# Swapping side chains on a minibinder for a Sel1 repeat protein

The surface we are looking at belongs to a bacterial Sel1 repeat family protein. The binder covered a largely helical patch, with aromatic and aliphatic side chains in the middle and polar groups toward one end. All the structures and binding effects here were computed, and none were measured.

Target sequence: MYANGEGVPEDDAESVRWYRLAAEQGLAVAQSHLGAMYANGEGVPEDLVYARMWFDLSAAQGNETAQGNKEIVEQRMTPEQIAEAQRLSAEWLEAHPPGLEDGY

Starting minibinder: QSLAEAIAEIFDEIKNVEGEDDDEELDRVFEKVEEKMKKVFEENGESEEAFESFRKFLKNLKRPIRRERAARRARRAQ

Structure prediction before any mutation:
Amino acid sequence: MYANGEGVPEDDAESVRWYRLAAEQGLAVAQSHLGAMYANGEGVPEDLVYARMWFDLSAAQGNETAQGNKEIVEQRMTPEQIAEAQRLSAEWLEAHPPGLEDGY
Amino acid sequence: QSLAEAIAEIFDEIKNVEGEDDDEELDRVFEKVEEKMKKVFEENGESEEAFESFRKFLKNLKRPIRRERAARRARRAQ
């Protein structure tokens, strides 16, 4: 089981929408939660590549739950799947450069 | 104020306190965000059910923020 703060979210497609919006804004806890939703197929079809991608982005910000879940999900993945998740993480960071977040 | 604009603003406010270690400030930010979004949902014609779904999301977002802060405090105490 993947930790997401309080346990398995009870959730649906509407909640996935809110977590995705927050994750795209860079909230580390939302990125971790979205990763767990993909890892468990909660509100979205299970997708370990996307799970690993979101865990990686969250862990890069220091989120310990995401770091642990990243290590767990990797044990269920092929090297090719891990490489694809890493590519997606890099693409996301290129699309969301930290220096441009400071406003106008 | 559109829903999309308000959501971007409140997530930025939450992001600014996510890494801090002041739980009282965290509580104030989440209270402020909830009150702001209640008004925004009403102004945009959203149902009470839609806002309750958002409130549940905020609660589920705040708890892991607290837990990650506690983990950081434990590391510093080593």

At the outset, binder helix 1 lay across target W18, L21, A22 and the stretch from Q25 to V29. Helix 3 ran from target W18 and Y19, past V29, to N63, E64 and T65. Each variant was compared with the parent, meaning the best design so far. Swaps always name binder residues.

## 1. A50E

We began in helix 3, where binder A50 had no steady hold on the target. Predicted binding under A50E was preserved, and the parent stayed. The glutamate formed a salt bridge with target R17, while binder S53 gained a hydrogen bond to target W18. Exposed charge pairs compete with water, which may explain the lack of benefit.

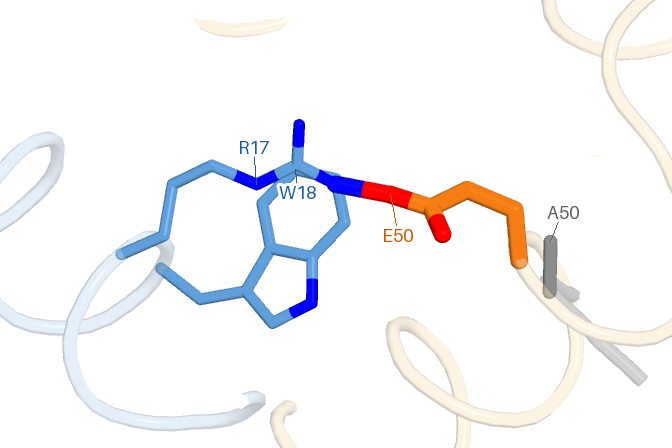
A50E beside target R17 and W18, with the old side chain gray, the new one orange and target residues blue. The close-ups each come from a single predicted structure, whose polar contacts are dashed; the text goes by what most predictions agree on, which may be fewer bonds.

## 2. D12S+I65M+R67N

Binder D12 and R67 grazed target Q25 and G5, respectively, and I65 rested on target V29. The computed outcome against the parent was flat, so the swaps were dropped. Methionine kept the V29 contact, while the other new residues found no steady partner. Binder A8 and K15 lost their hydrogen bonds to target Q25, apparently at little net cost.

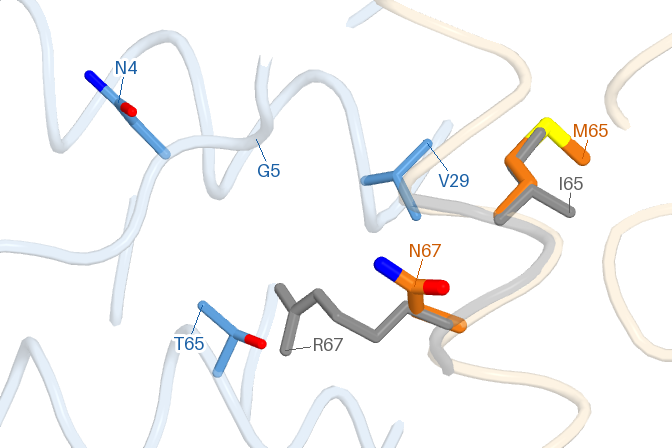
I65M and R67N with target N4, G5, V29 and T65.

## 3. I14L

In helix 1, binder I14 sat against target L27. With leucine there, modelled affinity held steady, and isoleucine was retained. Leucine only brushed L27, and binder K15 lost its hydrogen bond to the target Q25 backbone. The position seemed tolerant of a differently branched side chain.

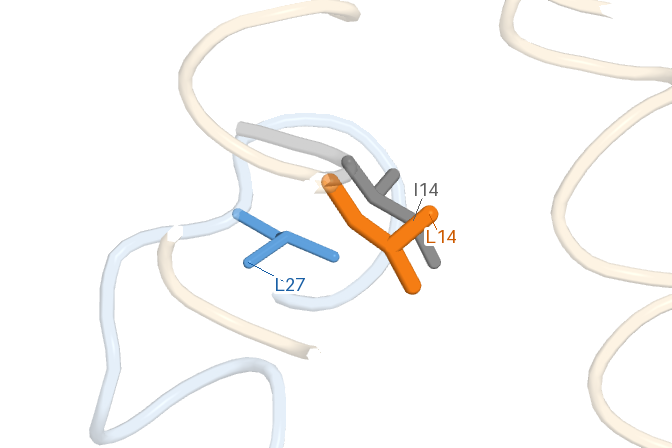
I14L next to target L27.

## 4. R67W

Binder R67 had only a glancing contact with target G5. Predicted binding under R67W was essentially unchanged, as was the parent. Tryptophan made no lasting contact, so its large ring probably had nothing to bury itself against.

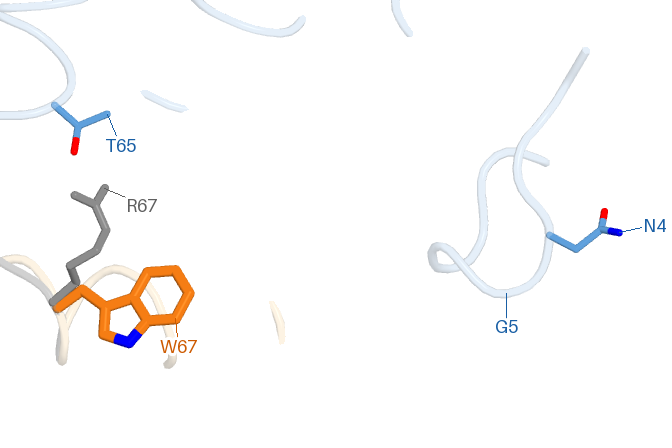
R67W with target N4, G5 and T65.

## 5. F11L+F57E+R67S

Binder F11 covered target L21, A22, Q25 and L27, F57 lay on target W18 and Y19, and R67 skimmed target G5. The computed outcome was strongly negative, and the variant was discarded. No reliable bound arrangement emerged. Shrinking one aromatic residue and putting a charge in place of another plausibly disrupted the hydrophobic center, though we cannot separate the swaps.

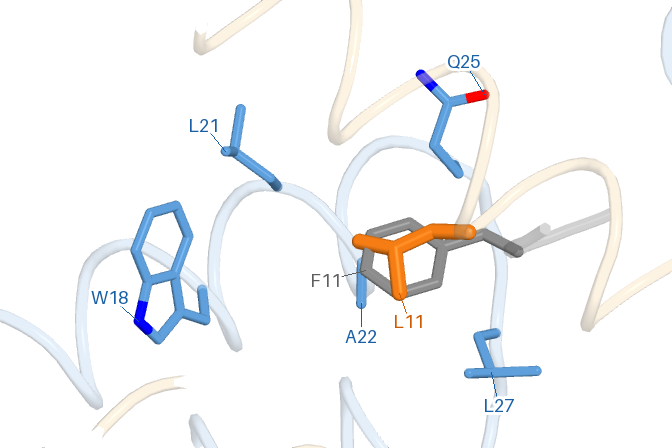
F11L with target W18, L21, A22, Q25 and L27.

## 6. I7L+N16K+A71K

Binder I7 leaned on target W18, N16 had no steady partner, and A71 just reached target E64. With these swaps, predicted affinity climbed, and the variant became the parent.

K71 now lay along target E64 and hydrogen-bonded to T65. L7 only grazed target W18 and L21, K16 stayed clear, and binder F11 lost target L27. Lysine's reach toward an acidic, polar edge was a tempting explanation, but no variant isolated it.

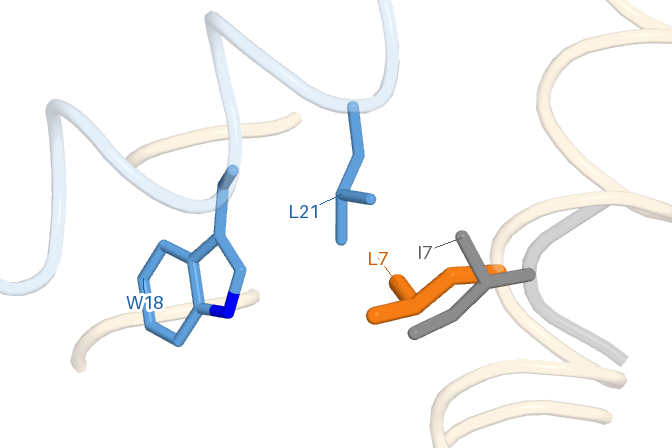
I7L beside target W18 and L21.

## 7. R67Q

In this parent, binder R67 formed a salt bridge with target E6. Modelled binding under R67Q was preserved, and arginine stayed. Glutamine lay against E6 and hydrogen-bonded to it, suggesting that the positive charge was dispensable.

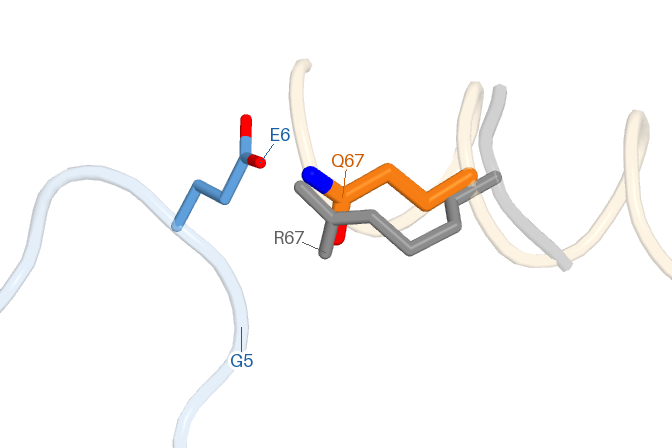
R67Q with target G5 and E6.

## 8. S53A

Binder S53 rested against target W18. The computed outcome for S53A was positive, and alanine was carried forward. It kept the W18 contact, although binder R67 lost its salt bridge to target E6. A methyl group may have suited the indole ring better than a hydroxyl, which is costly to strip of water.

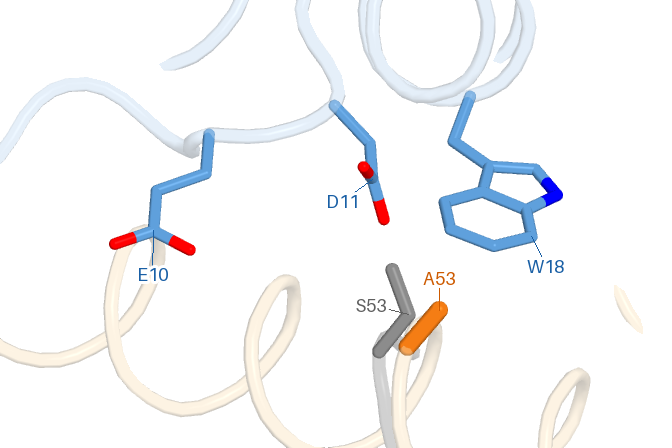
S53A with target D11, E10 and W18.

## 9. E18A+N60H+R67S

Binder E18 lay on target L27 and A28 and hydrogen-bonded to the backbone of A28 and V29. Binder N60 brushed target E6, P9 and Y19, and R67 brushed G5 and E6. With these swaps, predicted affinity fell steeply, so the parent stood.

Alanine merely grazed target Y104, the other new residues made only faint contacts, and binder K15 left target G26. Losing the glutamate's backbone bonds was the likeliest cause, though it was not tested alone here.

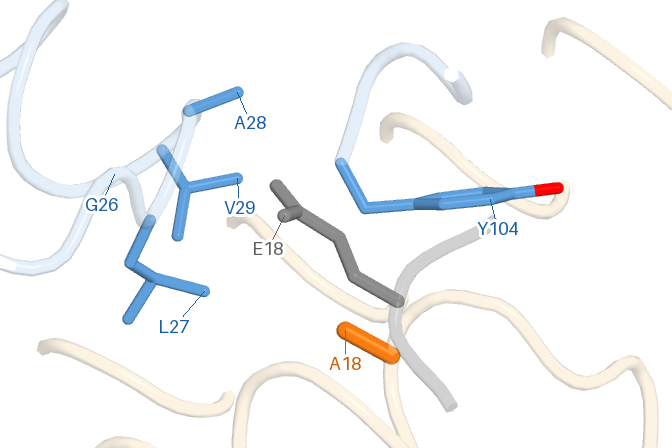
E18A with target G26, L27, A28, V29 and Y104.

## 10. I14L+A53S+N60S

Binder I14 met target L27, A53 met W18, and N60 lightly touched E6, P9 and Y19. Predicted binding was preserved, and the swaps were not kept.

Leucine held L27, S53 hydrogen-bonded to target E14 and W18, and S60 bonded to Y19. Binder F41 gained target W18, while L61 lost target L27 and A30. These gains and losses may have balanced, masking alanine's earlier advantage.

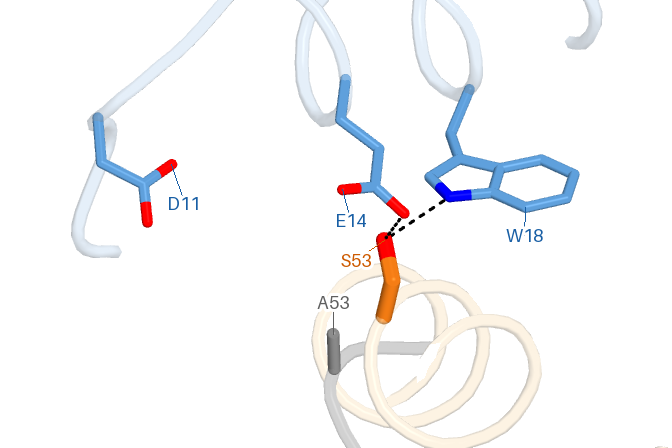
A53S with target D11, E14 and W18.

## 11. E18D+A53G+F57M

Binder E18 gripped the backbone of target A28 and V29, A53 touched W18, and F57 covered W18 and Y19. The computed outcome was sharply negative, and the parent remained.

Methionine kept both aromatic partners, but D18 only skimmed target L27, and glycine skimmed S15 and W18. Aspartate was probably too short to reach the backbone, and glycine may also have loosened helix 3.

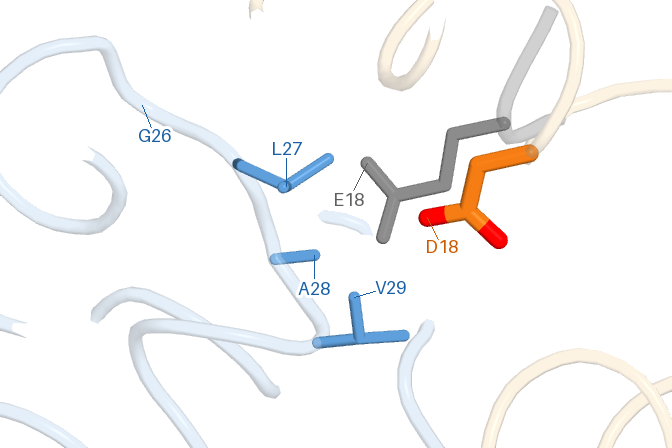
E18D with target G26, L27, A28 and V29.

## 12. A50E

Binder A50 now lightly touched target W18. With A50E on this parent, modelled affinity stayed level, and alanine remained. Glutamate lay against W18 but approached the like charge of target E14, so repulsion may have offset the added packing.

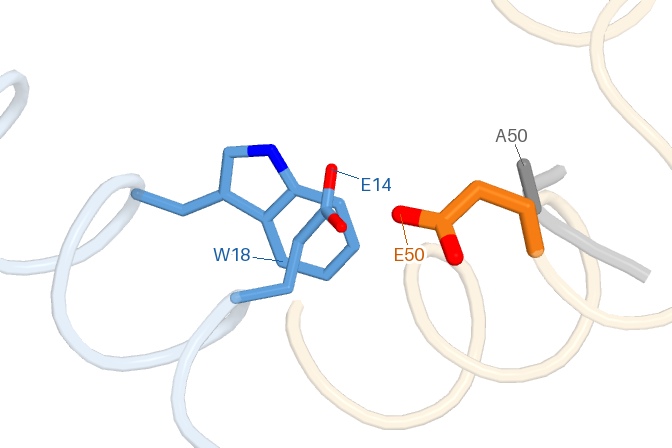
A50E with target E14 and W18.

## 13. D12N+L61Q+I65V

Binder D12 sat near the like-charged target E101, L61 nestled among target Y19, L27, V29 and A30, and I65 touched V29. Predicted binding was severely impaired, and the variant was set aside. Its placement on the target was too uncertain to read contacts from. A polar amide in leucine's greasy niche was the main suspect, although the other swaps could have contributed.

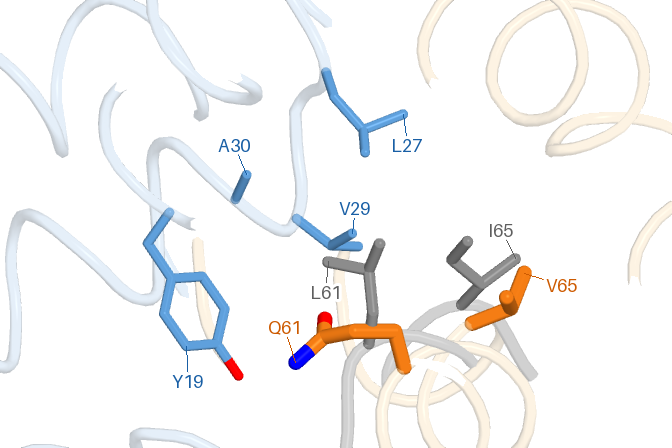
L61Q and I65V, laid onto the earlier design's pose, with target Y19, L27, V29 and A30.

## 14. I14A+F54I+P64F

Binder I14, F54 and P64 rested on target L27, W18 and V29, respectively. The computed outcome was negative, so none were carried forward.

All kept their partners, and F64 also reached target Y19 and H33. However, binder A53 lost target W18, and L61 lost V29. The smaller side chains at 14 and 54 may have given up more than the new ring supplied, or the ring itself may have fitted poorly.

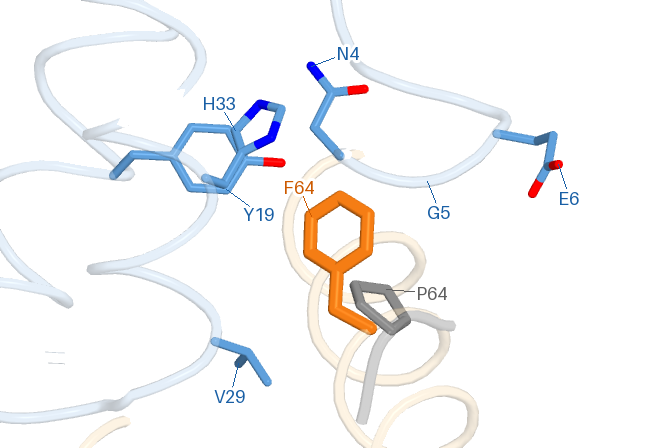
P64F with target N4, G5, E6, Y19, V29 and H33.

## 15. E68R

Binder E68 lay on target N63 and hydrogen-bonded to the backbone of E64 and T65, as well as to the T65 side chain. With arginine there, predicted affinity slipped, and glutamate stayed.

Only the N63 contact survived, and binder K71 also lost target E64 and T65. Arginine cannot accept hydrogen bonds as a carboxylate does, which probably mattered more than any attraction to the acidic E64.

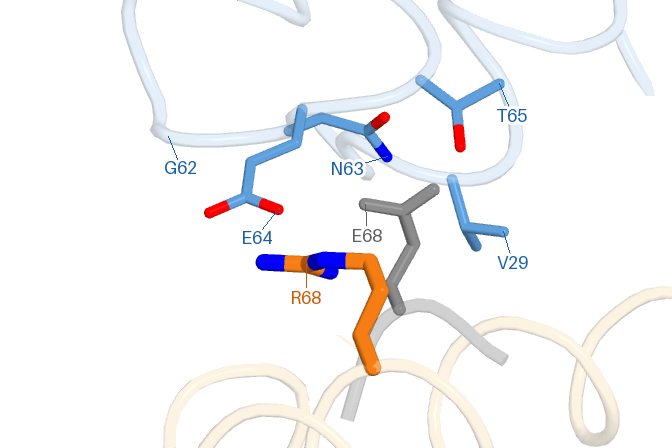
E68R with target V29, G62, N63, E64 and T65.

## 16. E18D+L61W+E68S

Binder E18 and E68 both bonded to target backbone, and L61 filled the niche around target Y19, L27, V29 and A30. Modelled binding was heavily impaired, and the parent was kept. No dependable complex was predicted. Shortening both glutamates while enlarging the leucine probably disturbed several anchors at once.

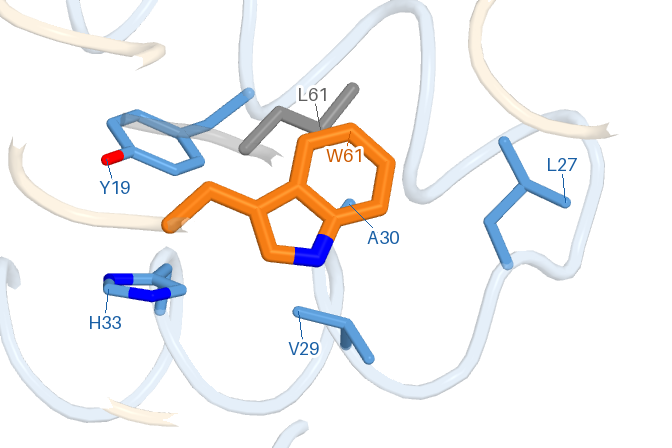
L61W with target Y19, L27, V29, A30 and H33.

## 17. E18Y

Binder E18, with its packing on target L27 and A28 and its bonds to the A28 and V29 backbone, was now swapped alone. The computed outcome was strongly negative, and tyrosine was rejected.

The ring covered target L27, A28 and V29 but made none of those hydrogen bonds. Together with the alanine and aspartate variants, this suggested that the site needed a carboxylate at glutamate's reach.

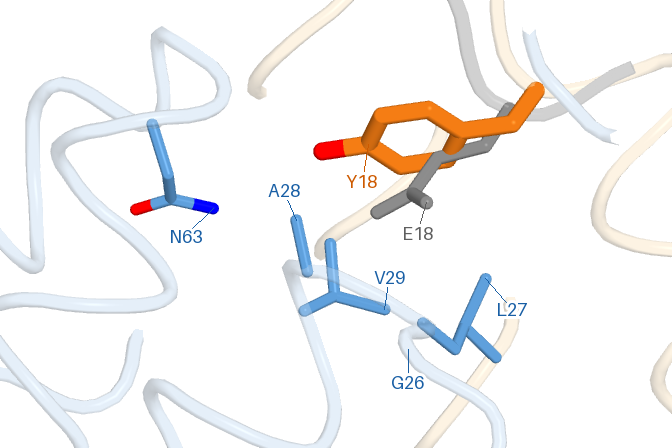
E18Y with target G26, L27, A28, V29 and N63.

## 18. K15Y

Binder K15 hydrogen-bonded to the target Q25 backbone and lay across G26 and L27. With tyrosine there, predicted affinity was preserved, and lysine stayed. The ring kept the packing without the bond, while binder F11 regained target L27 and A53 lost W18. That hydrogen bond again appeared expendable.

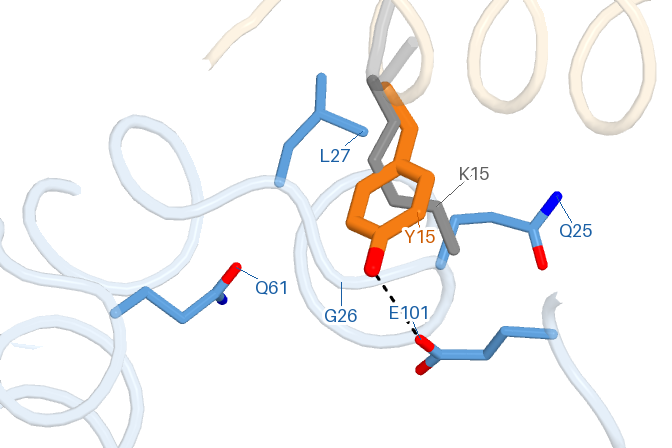
K15Y with target Q25, G26, L27, Q61 and E101.

## 19. P64M

Binder P64 rested on target V29. Predicted binding under P64M improved, and this variant became the parent.

Methionine spread over target Y19, V29 and H33, although binder L61 lost target V29 and A30, and K15 lost L27. A longer nonpolar side chain probably filled this space better, and removing proline may have steadied the helix. Phenylalanine had reached the same partners, but its accompanying swaps prevented a fair comparison.

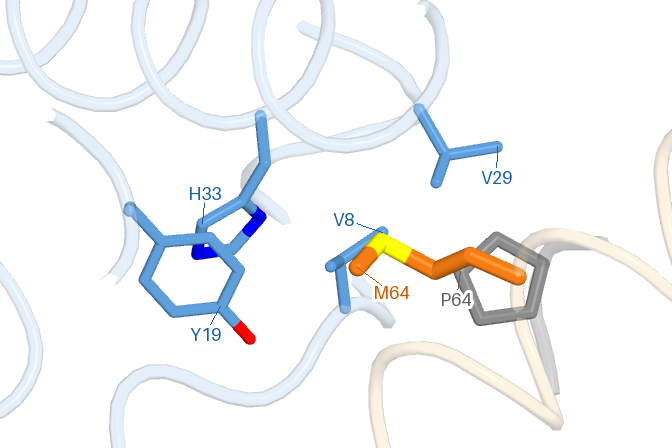
P64M with target V8, Y19, V29 and H33.

## What this target wanted from a binder

The best design carried I7L+N16K+S53A+P64M+A71K. It was predicted to bind far better than the start, with a confidently modelled interface.

Final sequence: QSLAEALAEIFDEIKKVEGEDDDEELDRVFEKVEEKMKKVFEENGESEEAFEAFRKFLKNLKRMIRRERAKRRARRAQ

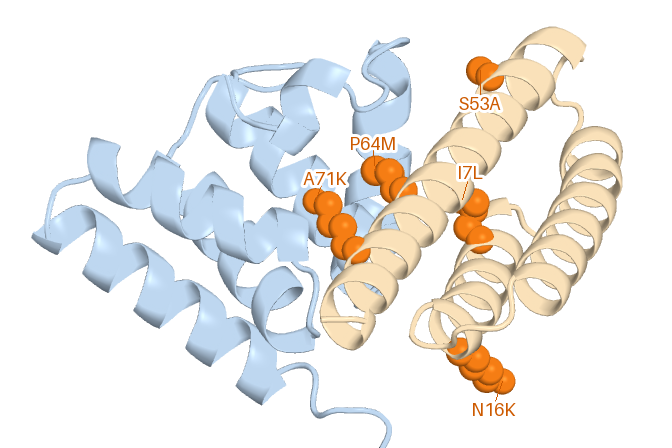
The final complex, with the target pale blue, the binder pale orange and side chains that differ from the start as orange spheres.

The predictions favored a hydrophobic center held by polar anchors. Binder E18 bonded to the backbone of target A28 and V29, and E68 to that of E64 and T65. A single swap at either position hurt predicted binding, so glutamate was the choice at both.

In the center, the models favored alanine over serine at binder 53, against target W18, and methionine over proline at 64, against target Y19, V29 and H33. They also supported keeping binder F11 on target L21 and A22, F54 and F57 around W18, and L61 on Y19 and L27, although that evidence came from combined swaps. The same caution applied to binder K71, which joined R75 at target E64.

Binder positions 15, 50 and 67 tolerated the single swaps tried, without predicted gain, and 14 accepted leucine. What the predictions argued against was trading backbone hydrogen bonds at the glutamate anchors for bulk or opposite charge and, less certainly, shortening those anchors or putting polar groups at 57 and 61.